# Side-chain swaps in a nanobody against a bacterial GP-PDE domain protein

The starting design is a 126-residue nanobody modelled against a bacterial GP-PDE domain-containing protein. All structures and outcomes here are computed predictions, untested by experiment.

Target: MNIPRPELVIHRVNERARLADIPRHFGAEIDLRAEGSKLVLNHDPFKGGEYFTDWLDGYQHGLLVLNIKEAGIEAEVIRLVEARGIKRFFLLDVEFPYIYRASRAGERRIAMRYSEDEAIETVLNYHTKIDWVWIDSNTRLPLDHKTVAALQGFSTCLVCPERWGRPADIPAYAAQMRKLSFQPSAVMTALSHATTWMNALAAPVTTESIAT

Starting nanobody: EVQLVESGGGLVQPGGSLRLSCAASGFSVEYSAISWVRQAPGKGLEWIGQIIIWDYKFYNPSLKSLVTISRDNSKNTLYLQMNSLRAEDTATYYCARFGNNNYTGSTGDLSRYAYWGQGTTVTVSS

The two are predicted to dock like this:
């Protein structure tokens, strides 16, 4: 079995206790903010959080997705991650002026967003400059043969449909991606849905068994 | 079966022009990321440029003024137009397509290309 599977990234792992409960072969997504001179983990503003440096020490999980909730912290986040020898990461939700400047200075570990409302053409302007695309599925999977062709130059992370209240879409999305010969590099999901994703991505499809 | 076949190579004088073709079968050139790559005698592979869907084109900056990539979807064929050729442009020219695996690294990372033609040789000599 030589076909690589998408890596699962667990959503919103903003506490060390939660990270400890996650199997190490999964990645983690976290939300980063400034509080005074420190970086803290919280999705919501003005609520404090665990210190990023304490959370980050001894990180041995998979792909690290660093959701940047405040412009201006990107360099310090990268510095702290690199100081711990972590090589597999990317920045998410960084502001566009940062993407413009940092990518042209050689920082490729950045995700551009693609969705129903975020145009593929903007992503293509960063072909050869950044490595990642974050594919959001607000109401549907925004993929067809043309957009899949456009995404070939990127590593991709699919945002799970159950994050938007549609867990029944998981098997349908896996089937749609298989028909398009599309394999994302990663899928962000909740730990409670990880087995559902693993089963859906492994399911074989034949022409005789595609009846509804 | 995926196949790529280059043609159009040959002897050309310095300052001359040449158009190379890459005929594809087993897949659509419209929906694929395909690069031109060359190898001068005794040298490593050098990425020339890439065409992707909607005719987006990306070039090696050092070669951009010398080459133009185009595509004819009805013939499932790519072209490399080369102008003002110099002796240092003597090389075997390949077309190559990304593999179906997940992307890691830059577009210019040649290890990403799983499907290669046999190449066509261009010799620039008086």
């Amino acid at each position: 079995m030589n076909i690589p599977r998408p890596e699962l990234v667990i959503h919103r792992v903003n506490e060390r206790a939660r990270l400890a409960d996650i199997p190490r072969h999964f990645g983690a997504e976290i939300d980063l903010r400034a509080e005074g001179s420190k970086l803290v983990l919280n999705h919501d503003p003005f609520k404090g959080g665990e210190y990023f440096t304490d959370w980050l020490d001894g990180y041995q999980h998979g792909l690290l997705v660093l959701n940047i909730k405040e412009a201006g912290i990107e360099a310090e986040v990268i510095r702290l991650v690199e100081a711990r020898g972590i090589k597999r990461f990317f920045l998410l939700d960084v502001e566009f002026p940062y993407i413009y400047r940092a990518s042209r200075a050689g920082e490729r570990r950045i995700a551009m967003r693609y969705s129903e409302d975020e145009a593929i053409e903007t992503v293509l302007n960063y072909h050869t400059k950044i490595d990642w695309v974050w594919i959001d599925s607000n109401t549907r999977l925004p993929l067809d043969h043309k957009t899949v062709a456009a995404l070939q130059g990127f590593s991709t992370c699919l945002v799970c449909p159950e994050r938007w209240g549609r867990p029944a879409d998981i098997p349908a999305y896996a089937a749609q991606m298989r028909k398009l010969s599309f394999q994302p590099s990663a899928v962000m999901t909740a730990l409670s849905h990880a087995t559902t994703w693993m089963n859906a991505l492994a399911a074989p499809v034949t022409t005789e068994s595609i009846a509804t | 079966e995926v196949q790529l076949v280059e043609s159009g190579g040959g002897l050309v004088q310095p300052g001359g022009s040449l158009r190379l073709s890459c005929a594809a079968s087993g897949f659509s050139v419209e929906y694929s990321a395909i690069s031109w790559v060359r190898q001068a005698p005794g040298k490593g592979l050098e990425w020339i440029g890439q065409i992707i869907i909607w005719d987006y084109k990306f070039y090696n900056p050092s070669l951009k003024s010398l080459v133009t990539i185009s595509r004819d979807n009805s013939k499932n064929t790519l072209y490399l137009q080369m102008n003002s050729l110099r002796a240092e442009d003597t090389a075997t020219y390949y077309c190559a397509r990304f593999g179906n695996n997940n992307y890691t690294g830059s577009t210019g990372d040649l290890s990403r290309y799983a499907y290669w033609g046999q190449g066509t040789t261009v010799t620039v000599s008086s």

Numbering runs sequentially along each chain, not by an antibody scheme. In the nanobody's first binding loop, CDR1, Tyr31 lies against target His145, Lys146 and Ala149, and Ala33 meets Gln152. CDR2 spreads Ile53, Trp54, Tyr56 and Phe58 over a largely helical surface around target Leu124. In CDR3, Phe98, Tyr103 and Arg112 line the target from Gln152 to Ser155.

## Tryptophan 54 to glutamate, threonine 107 to serine

This design scores far below the start and cannot be placed reliably on the target. Trp54 normally covers target Ile120, Leu124 and Lys146, a largely nonpolar patch that probably suits glutamate poorly, though the CDR3 swap may contribute.

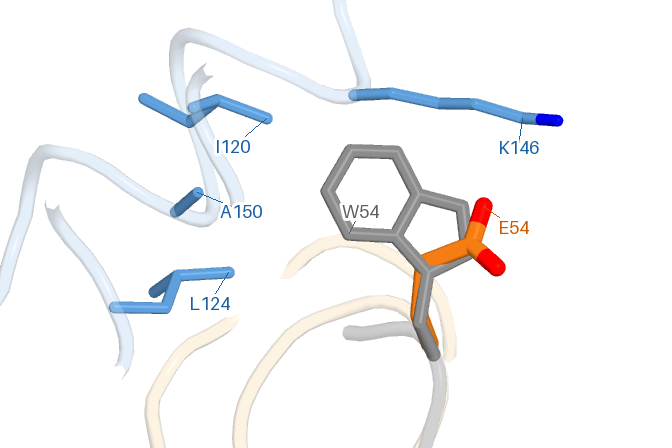
Tryptophan 54 to glutamate beside target Ile120, Leu124 and Lys146, with the old side chain gray, the new orange and target residues blue. Here and below, any dashes link polar atoms that lie close in one sampled model; a bond that most other predictions lack is treated as absent in the text.

## Isoleucine 53 to valine, tyrosine 103 to glutamate

The pair is predicted to weaken binding, so the start remains the current lead. Val53 keeps isoleucine's partners, but Glu103 gives up tyrosine's packing against target Gly153 and Phe154 and its backbone hydrogen bond to Ser155.

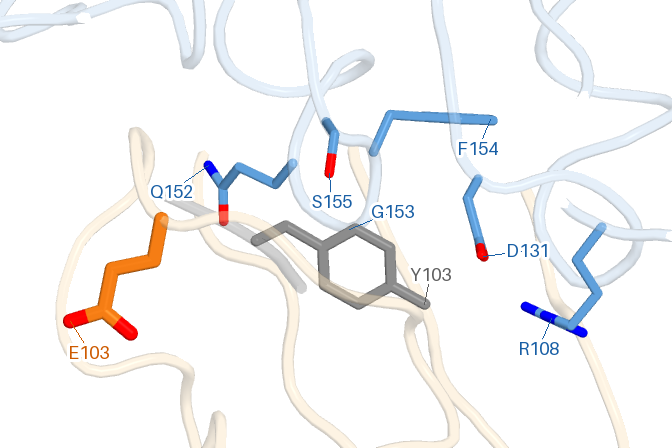
Tyrosine 103 to glutamate near target Gly153, Phe154 and Ser155.

## Tyrosine 103 to glutamate, glycine 108 to phenylalanine

The modelled interaction gets much stronger, and this design becomes the current lead. Glu103 has no lasting contact, but Phe108 in CDR3 rests against target Arg108 and Thr128, which glycine left uncovered. That added surface plausibly outweighs the lost tyrosine.

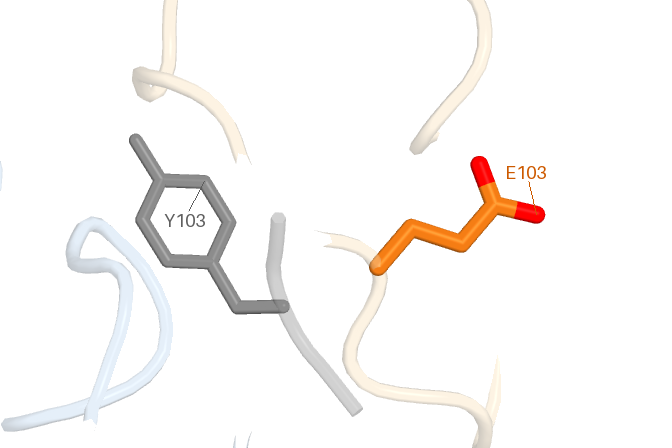
Tyrosine 103 to glutamate, with the old binder laid onto the new pose.

## Phenylalanine 98 to tyrosine, threonine 107 to proline

By the model, this design is less likely to bind. Tyr98 retains target Gln152 and Gly153, while position 107 trades His127 and Gly153 for Thr128, perhaps because proline constrains the loop. Binder Tyr31 also loses His145.

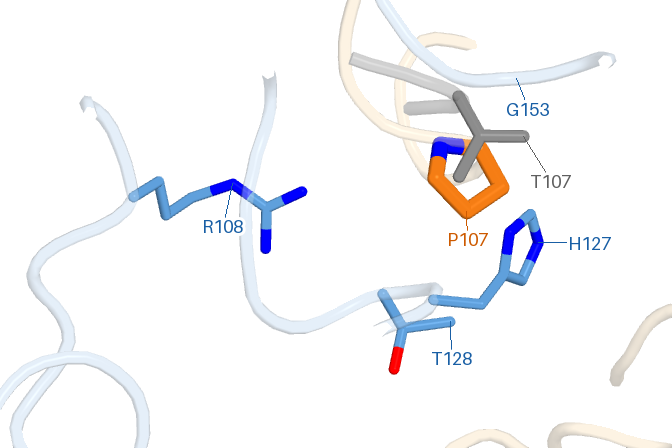
Threonine 107 to proline near target His127, Thr128 and Gly153.

## Isoleucine 53 to valine, phenylalanine 58 to leucine

These swaps are predicted to diminish binding sharply, leaving no dependable pose. Valine preserved its contacts earlier, so suspicion falls on removing the Phe58 ring from target His127 and Thr128, although neither swap is tested alone.

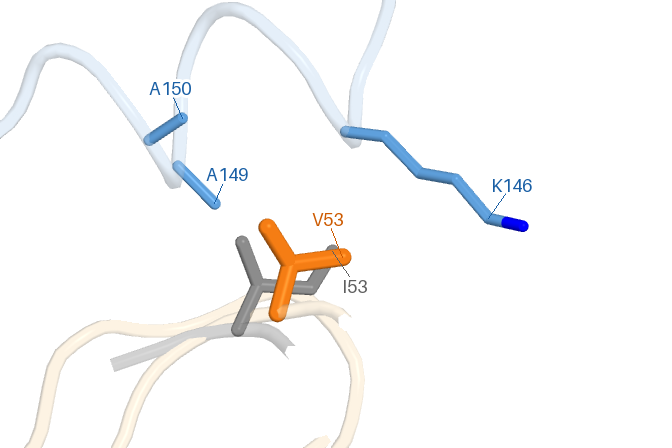
Isoleucine 53 to valine beside target Lys146, Ala149 and Ala150.

## Asparagine 102 to alanine, arginine 112 to aspartate

This design scores below the current lead. In CDR3, Asn102 only grazes target Phe182 and Gln183, and Arg112 has no stable partner in the current lead; neither replacement finds one. The pose shifts, but the contacts do not explain the decline.

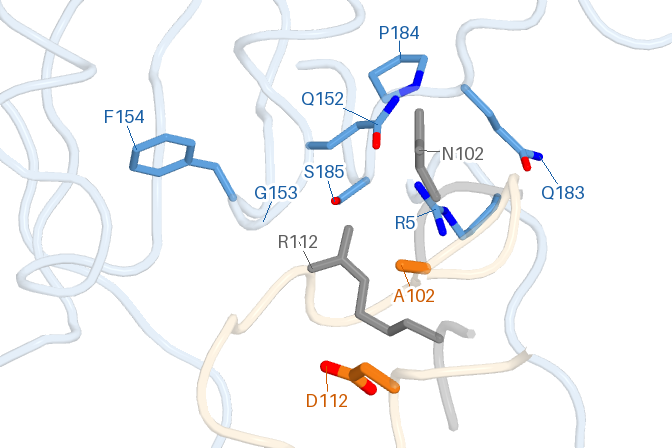
Asparagine 102 to alanine and arginine 112 to aspartate, with target Gln152 and Gln183.

## Serine 32 to threonine, tyrosine 56 to tryptophan

Together these are predicted to boost binding, and both carry forward. Position 32 in CDR1 still just brushes target Gln152. Where Tyr56 reaches only target Leu124, the broader tryptophan also covers Glu121 and Asn125, a likely source of the gain. Binder Ile52, Trp54 and Asn102 add contacts too.

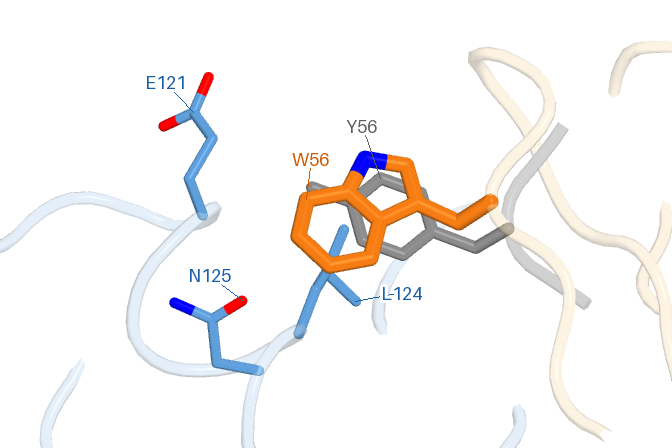
Tyrosine 56 to tryptophan beside target Glu121, Leu124 and Asn125.

## Tyrosine 31 to aspartate, phenylalanine 108 to tyrosine

The modelled interaction gets much weaker. Short, charged Asp31 loses tyrosine's packing along target His145, Lys146 and Ala149 and its backbone hydrogen bond to Gln152. Tyr108 keeps target Arg108 but loses Thr128.

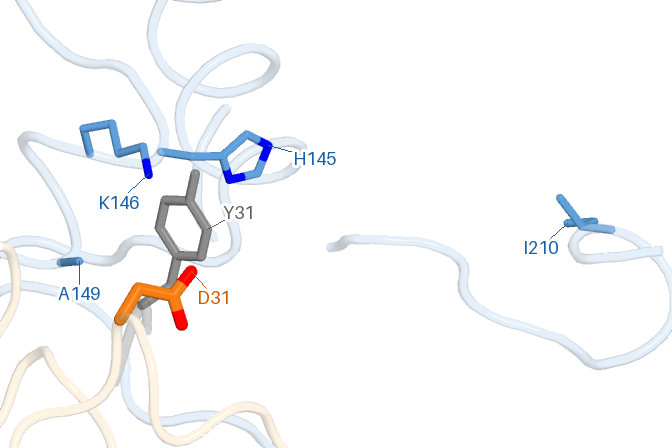
Tyrosine 31 to aspartate near target His145, Lys146 and Ala149.

## Phenylalanine 98 to serine, glutamate 103 to serine

The two serines score far below the current lead. Ser98, apparently too small, loses the ring's contact with target Gln152 and Gly153, while Ser103, like glutamate, only skims the surface. Three other CDR3 residues also lose contacts.

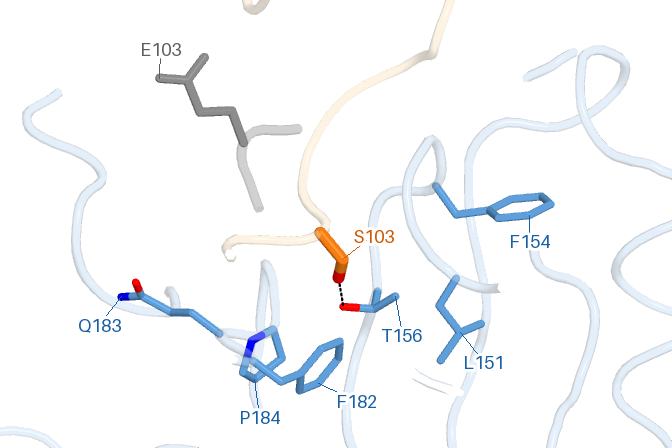
Glutamate 103 to serine near target Phe154 and Gln183, with the old binder laid onto the new pose.

## Glutamate 103 to arginine, threonine 104 to tyrosine

This pair is predicted to strengthen binding and joins the current lead. Unlike glutamate, arginine is a long hydrogen-bond donor, and it reaches the target backbone at Pro4, Gln183 and Pro184. Tyr104 keeps threonine's contact with target Trp132 and adds hydrogen bonds to Glu7 and the Ser185 backbone. Either swap or both may drive the gain.

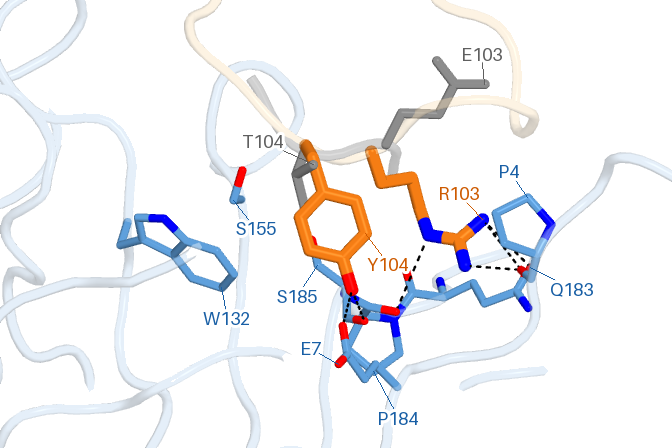
Glutamate 103 to arginine and threonine 104 to tyrosine among target Pro4, Glu7, Trp132 and Gln183.

## Phenylalanine 98 to leucine, asparagine 101 to tryptophan

Predicted binding is essentially unchanged, and the current lead stays. Leu98 loses target Gly153 but holds Gln152, suggesting that a sizeable nonpolar side chain suffices. Trp101 in CDR3, like asparagine, merely grazes target Pro4.

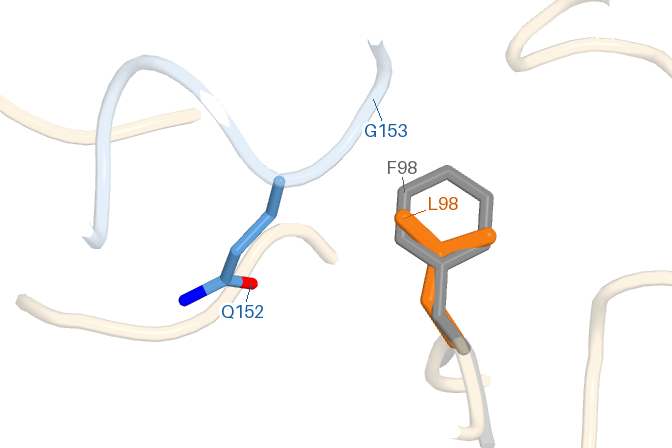
Phenylalanine 98 to leucine beside target Gln152 and Gly153.

## Phenylalanine 98 to glutamine, arginine 103 to tyrosine

The model makes this design less likely to bind. Polar Gln98 slips off target Gln152. Tyr103 lies along target Pro4, Arg5 and Pro6 and still bonds to Gln183, but lacks arginine's bonds to the Pro4, Gln183 and Pro184 backbone.

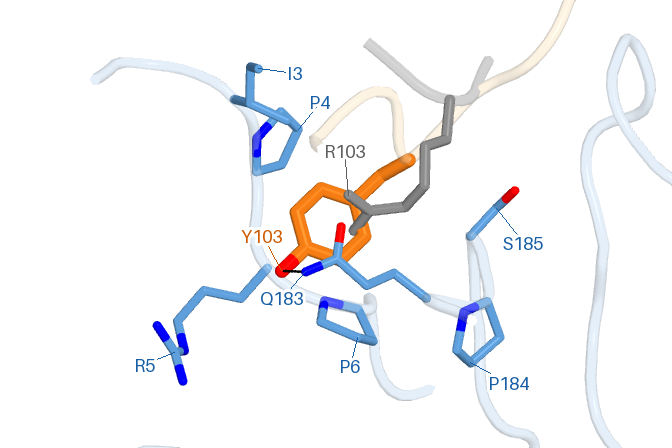
Arginine 103 to tyrosine near target Pro4, Arg5, Pro6 and Gln183.

## Threonine 32 to tyrosine, phenylalanine 98 to histidine

These swaps are predicted to weaken binding greatly. Tyr32 gains packing against target Gln152, while His98 replaces phenylalanine's packing with a hydrogen bond to that residue's backbone. Binder Trp54 and Arg103 lose contacts, so the pair may disturb the wider fit.

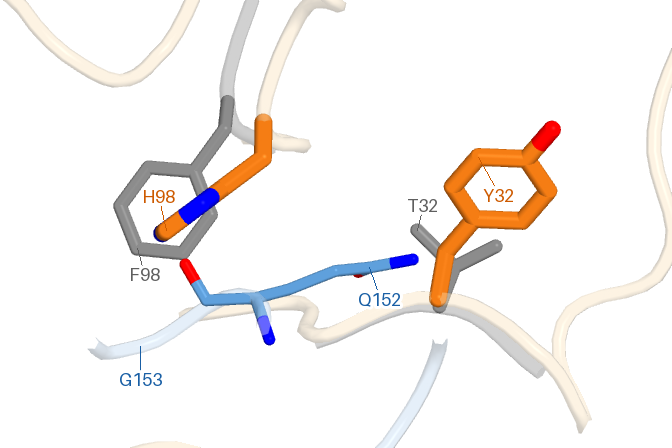
Threonine 32 to tyrosine and phenylalanine 98 to histidine beside target Gln152 and Gly153.

## Alanine 33 to lysine, arginine 103 to histidine

The design scores far below the current lead. Lys33 adds hydrogen bonds around target His127, Ala150 and Gln152, but may crowd a site that fits alanine. The shorter His103 loses arginine's bonds to target Pro4, Gln183 and Pro184.

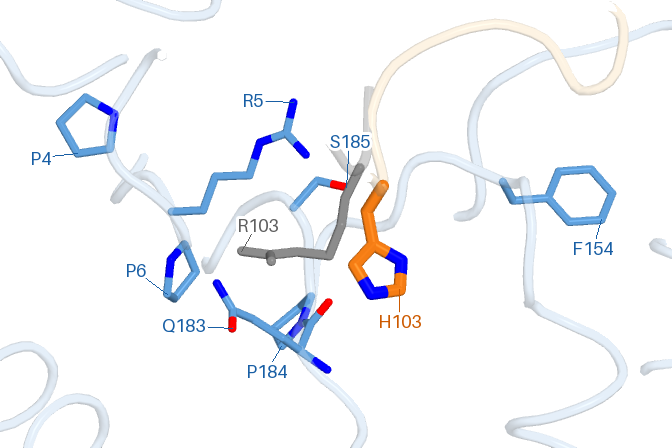
Arginine 103 to histidine near target Pro4, Gln183 and Ser185.

## Threonine 107 to serine, phenylalanine 108 to aspartate

The modelled interaction holds about level, and neither swap is kept. Ser107 hydrogen-bonds to target His127 and Gly153, and Asp108 forms a salt bridge with target Arg108 while retaining Thr128. Polar pairing seems to compensate for lost packing.

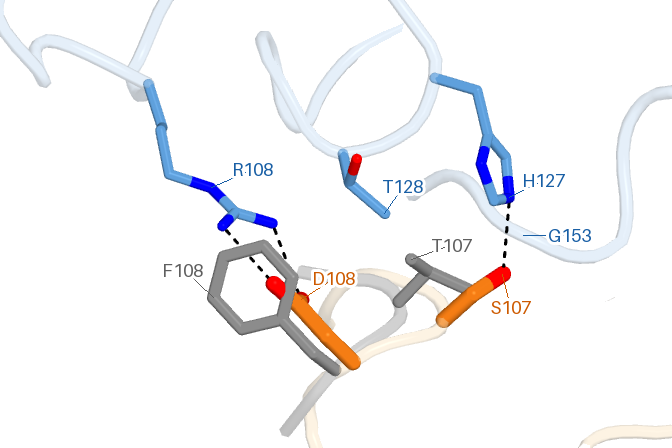
Threonine 107 to serine and phenylalanine 108 to aspartate beside target Arg108, His127 and Thr128.

## Tryptophan 56 to leucine, phenylalanine 98 to glutamine

This combination is predicted to diminish binding. Leu56 keeps target Leu124 but no longer spans Glu121 and Asn125, and Gln98 again loses Gln152. Both swaps remove ring surface, and either could be responsible.

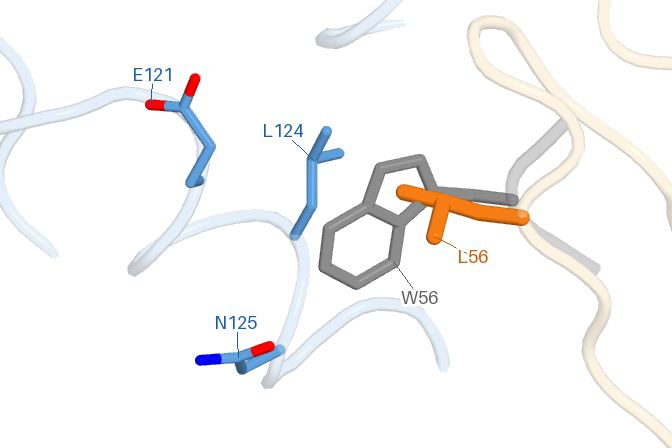
Tryptophan 56 to leucine beside target Glu121, Leu124 and Asn125.

## Threonine 32 to glutamine, isoleucine 52 to threonine

Binding becomes far less likely, by the model, and the pose is uncertain. Ile52 in CDR2 normally meets target Leu124, a nonpolar partner that probably suits threonine less well. The longer Gln32 may also fit poorly.

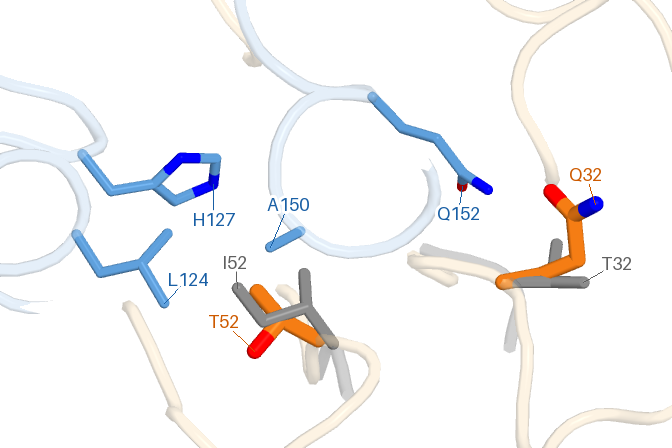
Threonine 32 to glutamine and isoleucine 52 to threonine, laid onto the earlier pose near target Leu124 and Gln152.

## The final design and what the target wants

The best design overall scores far above the start. It carries serine 32 to threonine, tyrosine 56 to tryptophan, tyrosine 103 to arginine, threonine 104 to tyrosine and glycine 108 to phenylalanine.

Final nanobody: EVQLVESGGGLVQPGGSLRLSCAASGFSVEYTAISWVRQAPGKGLEWIGQIIIWDWKFYNPSLKSLVTISRDNSKNTLYLQMNSLRAEDTATYYCARFGNNNRYGSTFDLSRYAYWGQGTTVTVSS

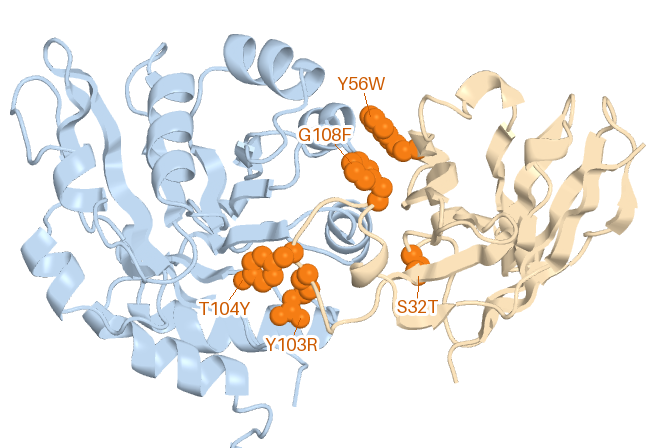
The final complex, with the target pale blue, the binder pale orange and side chains that differ from the start as orange spheres.

Because the swaps come in pairs, preferences at single positions are inferences. Over the target's helices, the predictions favor broad, largely nonpolar side chains: binder Tyr31, Ile52, Ile53, Trp54 and Trp56, with Phe58 on the adjoining loop. Around target Gln152, they favor small residues at binder positions 32 and 33 and phenylalanine or leucine at 98.

Further along CDR3, they favor Arg103 donating hydrogen bonds to the target backbone and Tyr104 bridging target Glu7 and Trp132. Binder position 108 can meet target Arg108 with phenylalanine or, alongside Ser107, with aspartate. The predictions argue against acids at 31 and 54, smaller side chains across CDR2, bulk at 32 and 33, polar residues at 98 and proline at 107.